# Nanobody mutations against ORF41

A glutamate on a helix of the target, ORF41, stood out at this site: three arginines of the starting nanobody, one from each CDR, formed salt bridges with it.

Target sequence: MEFPGADKVIVLDTAVGGGKMKHLALRKPMPGDLRGLKLLDVIQMDAGAVANLVPRIALNGFTAQHFYQLEPADLLEVMTEVATFFTKEQLPTQ

Starting nanobody: DVQLQESGGGLVQAGGSLRLSCAASGSVLDFRSMGWWRQAPGKEREFVARIFRLGIVLLADSVKGRFTISIDSAENTLALQMNRLKPEDTAVYYCFARSSERYWGQGTQVTVSS

Predicted starting complex, target first:
Amino acid sequence: MEFPGADKVIVLDTAVGGGKMKHLALRKPMPGDLRGLKLLDVIQMDAGAVANLVPRIALNGFTAQHFYQLEPADLLEVMTEVATFFTKEQLPTQ
Amino acid sequence: DVQLQESGGGLVQAGGSLRLSCAASGSVLDFRSMGWWRQAPGKEREFVARIFRLGIVLLADSVKGRFTISIDSAENTLALQMNRLKPEDTAVYYCFARSSERYWGQGTQVTVSS
Repeated sequence: MEFPGADKVIVLDTAVGGGKMKHLALRKPMPGDLRGLKLLDVIQMDAGAVANLVPRIALNGFTAQHFYQLEPADLLEVMTEVATFFTKEQLPTQ
Repeated sequence: DVQLQESGGGLVQAGGSLRLSCAASGSVLDFRSMGWWRQAPGKEREFVARIFRLGIVLLADSVKGRFTISIDSAENTLALQMNRLKPEDTAVYYCFARSSERYWGQGTQVTVSS
């Protein structure tokens, strides 16, 4: 599945929204998307901050309600991919 | 297309240790996550360990304190250090990598004798 304009597409292992939402398609966040949010909260993966940011940058109608339905492994992928828009982190090395 | 190849499986006595490696055709550092699943005969494939960006690791409860997942950037491999092995750890161990797609290795057999 393609989502024009997406900078990241995350395919969920467990669909949300009653099984209708299988993807999260995200564009790159802009400064305006952070209105009312603290960037440090997003980078530190505060669930409330990420839940508020995601719908602002989602291209496919992903909502905060969908975010709160994520299974743990999907949640971690979403949280880390959102944070890495700001940090450019790779997988950790030894 | 990404290819994953496991190595390091074998036969080990209970209480022993084994180190699995997974080589990838692209840079292991560029995936969103990498991990290990295992499948015993007649059972569903089950989660063992997964490492995400920003240093976050998930381990199955059954392996916490015994298994360690890591990335060796110099060797371009994912590793699973398995200590204090039990007969119930016997399974085919599969390497997993996630980007926009999911990639699986062919599997390596681990057999733990009592």

That residue was Glu77, with each chain numbered sequentially rather than by an antibody scheme. All structures and binding effects described here were predicted by computation, and none was measured. Each variant was built on and compared with the reference, the best design up to that point.

## R32Y

R32Y, in CDR1, was predicted to be advantageous and became the reference. Tyrosine gave up arginine's salt bridges to target Glu77 and Glu81, kept the hydrogen bond to the Val9 backbone, and lay against Val9, Ile10 and both glutamates. Its ring may suit this partly nonpolar surface between strand and helix.

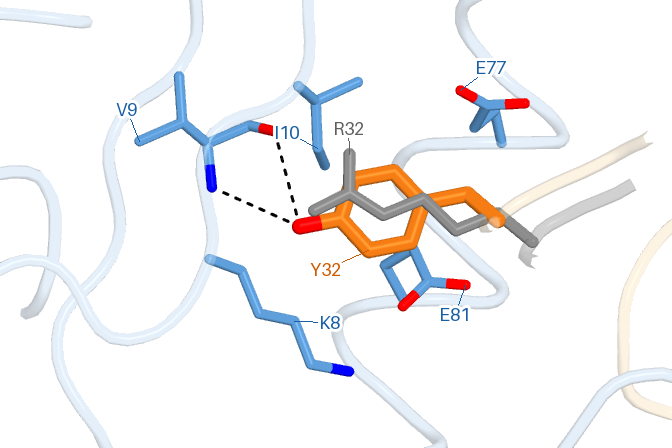
R32Y near target Val9, Ile10, Glu77 and Glu81, with the old side chain gray, the new one orange and target residues blue. The close-ups each come from a single predicted structure, whose polar contacts are dashed; the description keeps to bonds found in a majority of the models.

## R98K

Predicted affinity rose with R98K, in CDR3, and the mutation was carried forward. Lysine retained the salt bridges to target Asp13, Asp74 and Glu77 and the hydrogen bond to the Val11 backbone, while adding contact with Leu12. The slimmer cation perhaps fitted this acidic patch more closely.

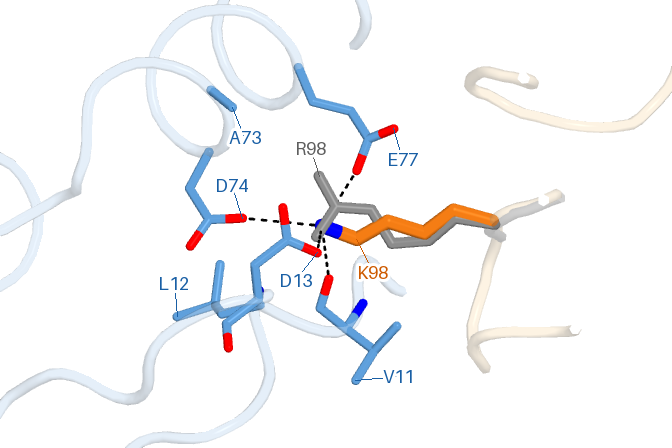
R98K beside target Leu12, Asp13, Asp74 and Glu77.

## L54I and S100Y

Together, L54I and S100Y were computed to be strongly unfavorable. In the reference, binder Leu54 rested on target Thr80, Thr84, Thr87 and Glu89, while binder Ser100 shared a backbone hydrogen bond with target Val9. The variant could not be placed reliably, leaving the cause unresolved.

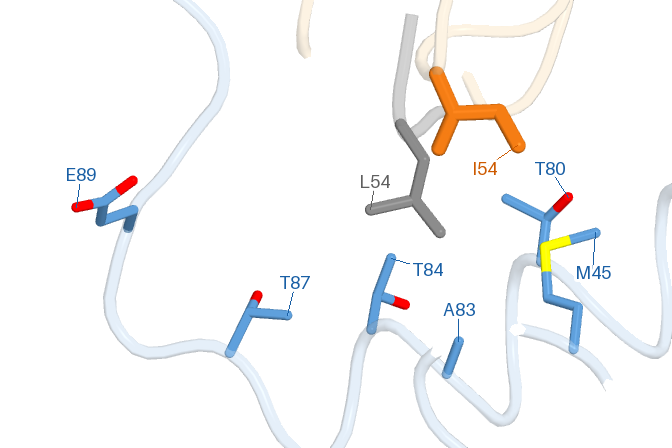
L54I near target Thr80, Thr84 and Glu89.

## Y32R and F52I

Predicted binding was greatly reduced by Y32R with F52I. The restored arginine formed a salt bridge with target Glu81, but lost the Ile10 contact and sat near positively charged Lys8. Isoleucine, like phenylalanine, touched target Leu76 and Glu77. Undoing R32Y probably contributed, though the two effects were not separated.

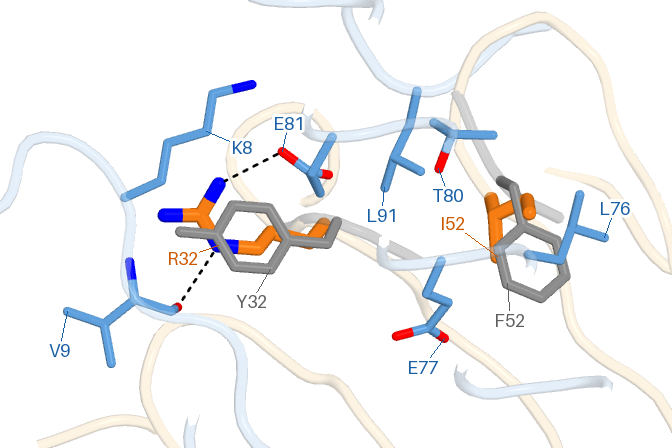
Y32R and F52I with target Lys8, Leu76, Glu77 and Glu81.

## S99M

S99M was predicted to be damaging. The backbone hydrogen bond to target Val11 passed from binder position 99 to Ser100, and methionine only grazed the target. Binder Ser33 and Arg50 lost their bonds to target Glu77, and Arg50 also its bridge to target Asp13, suggesting a disturbance that spread beyond CDR3.

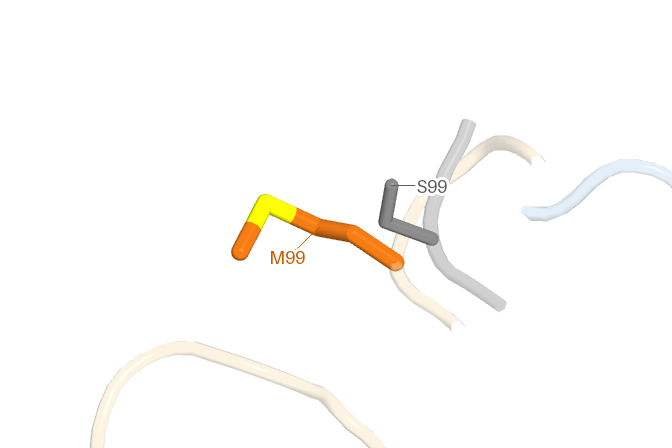
S99M, with no target residue near enough to be drawn.

## F52L

With F52L, predicted affinity fell. Leucine still met target Leu76 and Glu77, so the contacts offered no clear explanation. A flat aromatic ring may cover this stretch of helix better than a branched chain.

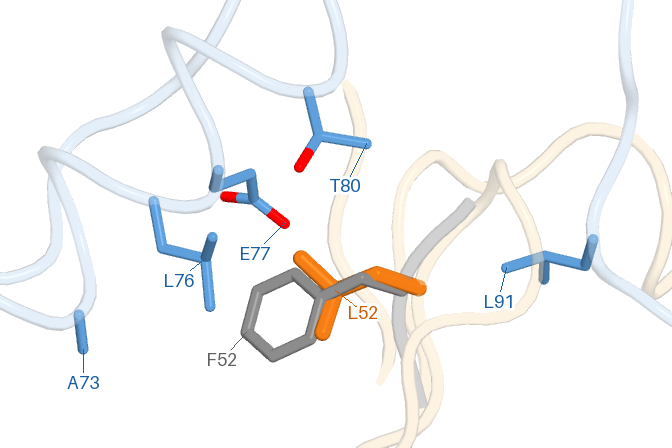
F52L against target Ala73, Leu76 and Glu77.

## F31L and R102K

The combination of F31L and R102K was computed to be favorable, and both entered the reference. Binder position 31 only brushed target Leu91 before and after. At binder position 102, a salt bridge to target Asp13 gave way to contacts with Val11 and Asp13 and hydrogen bonds to the Leu12 and Asp13 backbones. That was the more visible change, but neither mutation was tested alone.

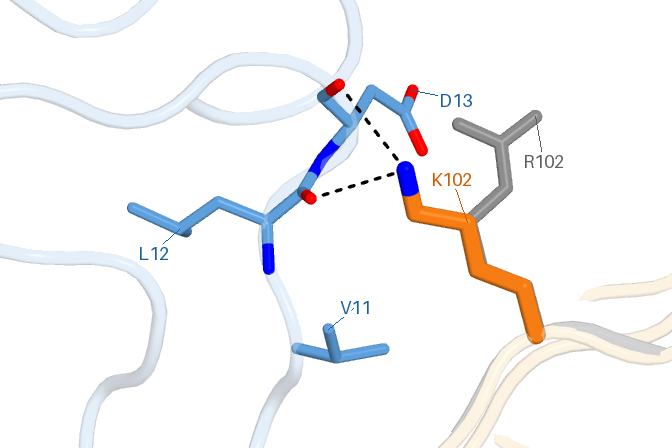
R102K beside target Val11, Leu12 and Asp13.

## Y32V and K98Y

Predicted affinity fell sharply with Y32V and K98Y. No dependable binding arrangement emerged. The pair removed both the ring spanning target Ile10 and Glu81 and the charge facing Asp13, Asp74 and Glu77, and either loss could have mattered.

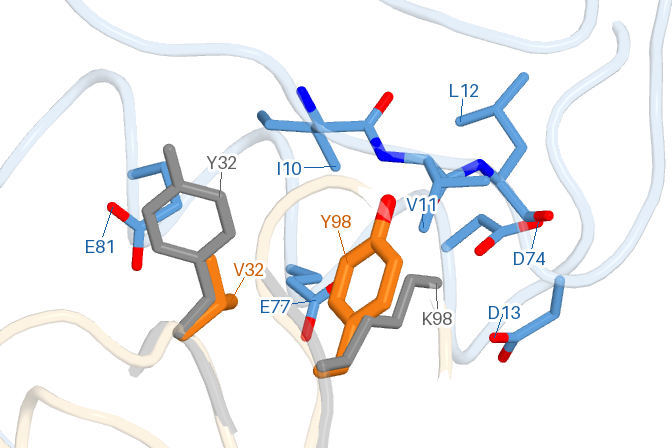
K98Y and Y32V, laid onto the earlier design's pose, near target Ile10, Asp13 and Glu77.

## Y32D and S100R

Y32D with S100R was predicted to be severely damaging. The binder's placement was too uncertain to assign contacts. Aspartate might have been repelled by target Glu77 and Glu81, or arginine might have upset the backbone pairing between binder position 100 and target Val9.

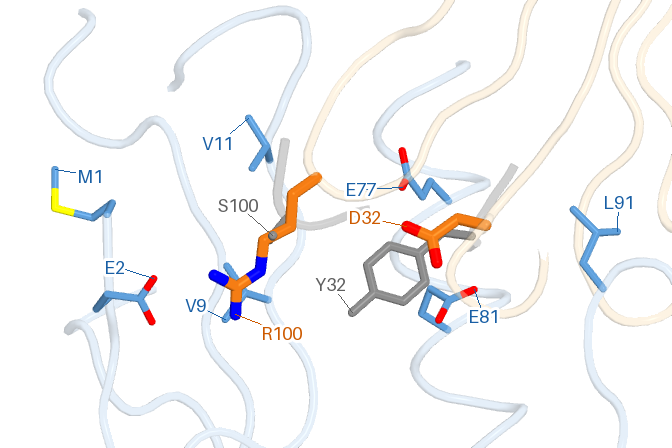
Y32D and S100R with target Val9, Glu77 and Glu81.

## Y32Q and S99N

Y32Q and S99N together reduced predicted binding. Glutamine kept the hydrogen bond to the target's Val9 backbone but lost tyrosine's packing against Lys8 and Val9. Asparagine lacked serine's backbone bond to target Val11. Both changes plausibly loosened the hold on this strand.

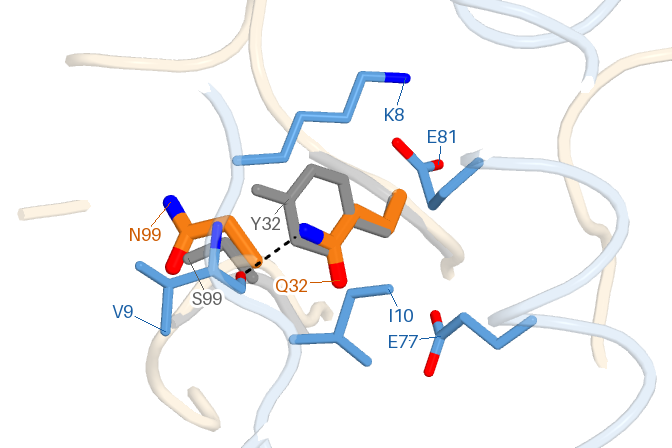
Y32Q and S99N near target Lys8, Val9 and Ile10.

## L29D

L29D was computed to be unfavorable. Leucine had leaned on target Gln90, whereas aspartate found no lasting partner, and contacts with target Pro92 and Gln94 shifted or lapsed. A short, charged side chain probably supported this end of the target less well.

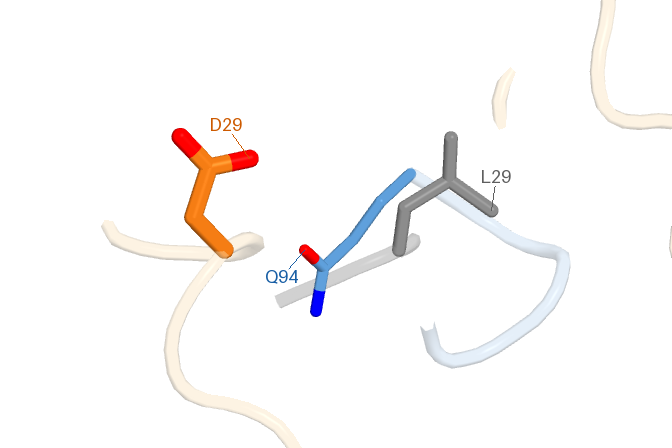
L29D near target Gln94, with the old binder laid onto the new pose.

## R50Y and F52T

A large fall in predicted affinity followed R50Y and F52T. The modelled complex was unreliable, so the reason could only be inferred. Tyrosine could not replace arginine's salt bridges to target Asp13 and Glu77, and threonine offered less surface than phenylalanine for covering target Leu76.

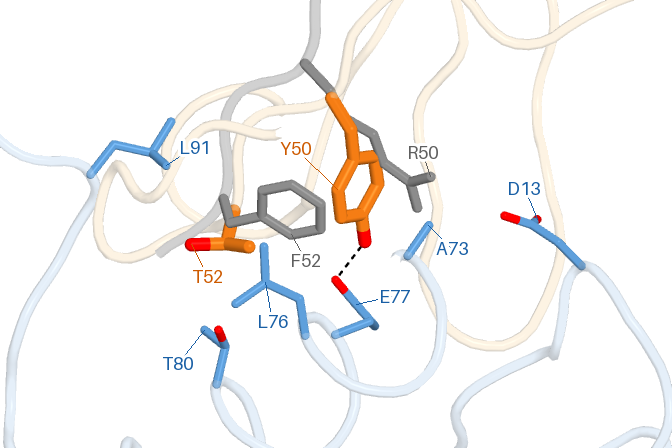
F52T and R50Y with target Asp13, Leu76 and Glu77.

## R53L

On its own, R53L was predicted to be highly damaging. Leucine preserved contact with target Glu81, Thr84, Gln90 and Leu91 and added Thr80, but the salt bridge to Glu81 disappeared. That charge pair apparently outweighed any repulsion between the arginine and target Lys8.

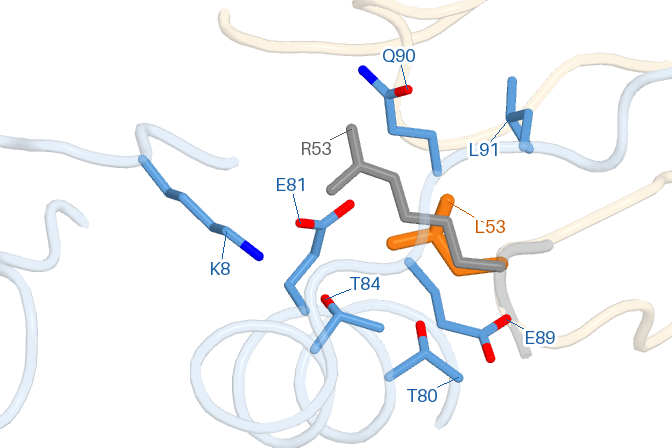
R53L among target Lys8, Glu81, Thr84 and Leu91.

## L54K

L54K left predicted binding about unchanged and was not adopted. Leucine's packing against target Thr80, Thr84 and Glu89 was exchanged for a Met45 contact and a salt bridge to Glu89. The gains and losses seemed to cancel.

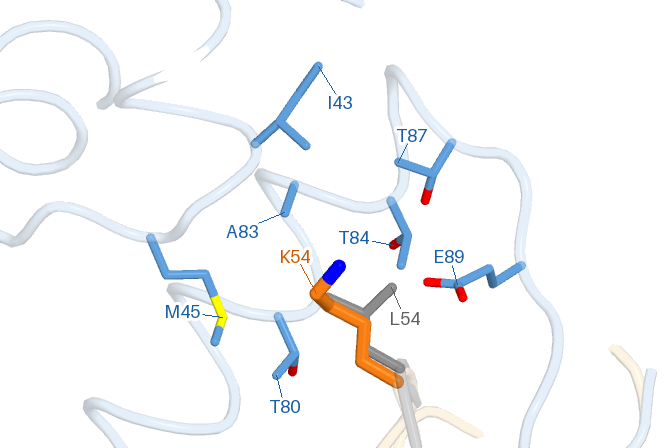
L54K near target Met45, Thr84 and Glu89.

## Y32N and G55A

The variant carrying Y32N and G55A was computed to be unfavorable. Asparagine hydrogen-bonded to target Glu81 but no longer reached the strand at Lys8, Val9 and Ile10. Alanine lost glycine's faint contact with target Pro92. The shorter reach at binder position 32 was a plausible cause, although it was not isolated.

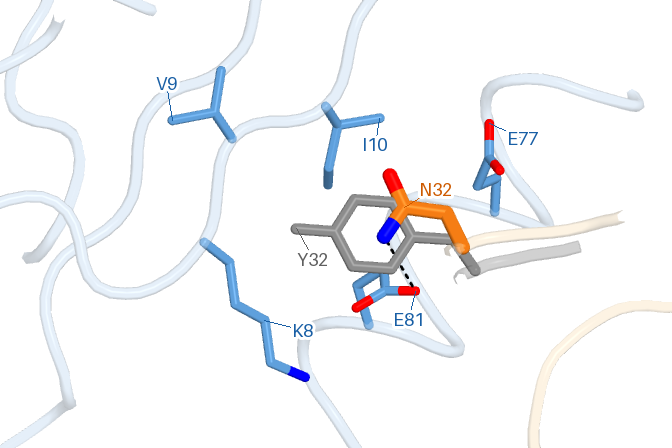
Y32N with target Val9, Ile10, Glu77 and Glu81.

## F52Y and K102E

Predicted binding was improved by F52Y with K102E, and this variant became the reference. Tyrosine kept the ring against target Leu76 and Glu77 and reached Ala73, hydrogen-bonding to its backbone. Binder Leu58 also gained contact with that alanine. Glutamate lost lysine's hydrogen bonds and brought a like charge near target Asp13, while binder Lys98 lost its bridge to target Asp74. The tyrosine may have outweighed these costs, but no variant tested it alone.

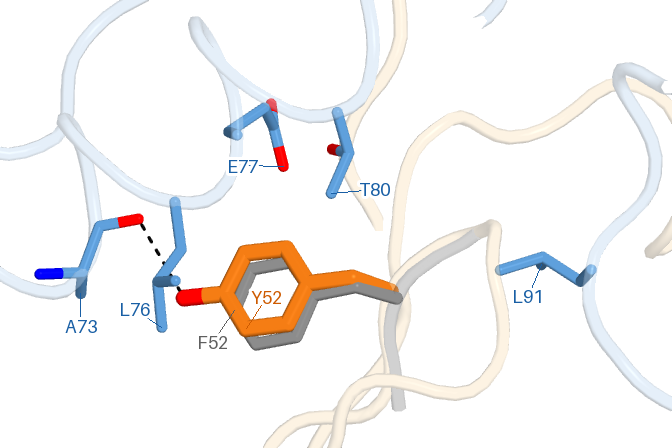
F52Y beside target Ala73, Leu76 and Glu77.

## Y32W and S99T

Y32W with S99T was computed to be very unfavorable. Tryptophan lay along the target strand but lost the Val9 hydrogen bond and the Glu77 contact. Binder position 99 remained marginal, while neighboring Lys98 lost its packing against target Val11 and Glu77. Either the larger ring or the branched threonine could have displaced CDR3.

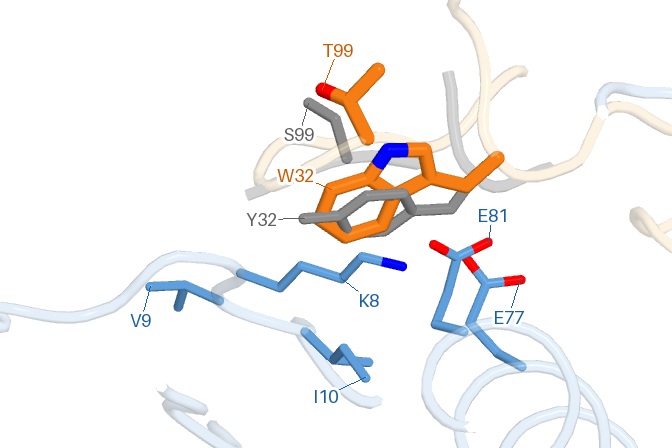
Y32W and S99T near target Val9, Ile10 and Glu77.

## The final design and what ORF41 wants

The best design overall differed from the start by F31L, R32Y, F52Y, R98K and R102E. Its predicted binding was greatly improved, and its interface was modelled with confidence.

Final nanobody: DVQLQESGGGLVQAGGSLRLSCAASGSVLDLYSMGWWRQAPGKEREFVARIYRLGIVLLADSVKGRFTISIDSAENTLALQMNRLKPEDTAVYYCFAKSSEEYWGQGTQVTVSS

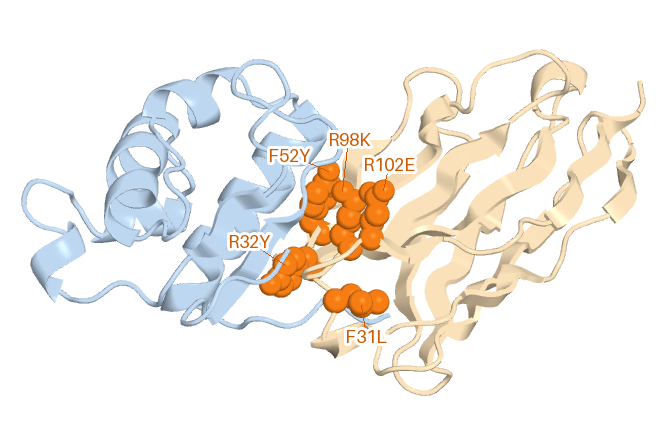
The whole final complex, with the target pale blue, the binder pale orange and side chains that differ from the start as orange spheres.

The predictions favored a binder that met the target's acidic residues with positive charges: Arg50 facing target Asp13 and Glu77, Arg53 facing target Glu81, and lysine rather than arginine at position 98 facing target Asp13. Positive charge was not needed everywhere, since the final design lacked it at positions 32 and 102.

Two binder tyrosines were also favored, each combining ring packing with a hydrogen bond to the target backbone: Tyr32 to Val9 and Tyr52 to Ala73. Around them, nonpolar Ile56 and Leu58 of the binder covered target Leu76, while binder Leu29, Ile51 and Ile71 held the target's tail from Gln90 to Gln94. Binder position 54 accepted leucine or lysine.

The clearest changes to avoid, each computed alone, were leucine at binder position 52 or 53, aspartate at 29 and methionine at 99. Every variant that replaced Tyr32 or Ser99 also reduced predicted binding, so the predictions favored keeping both, although most of that evidence came from paired mutations.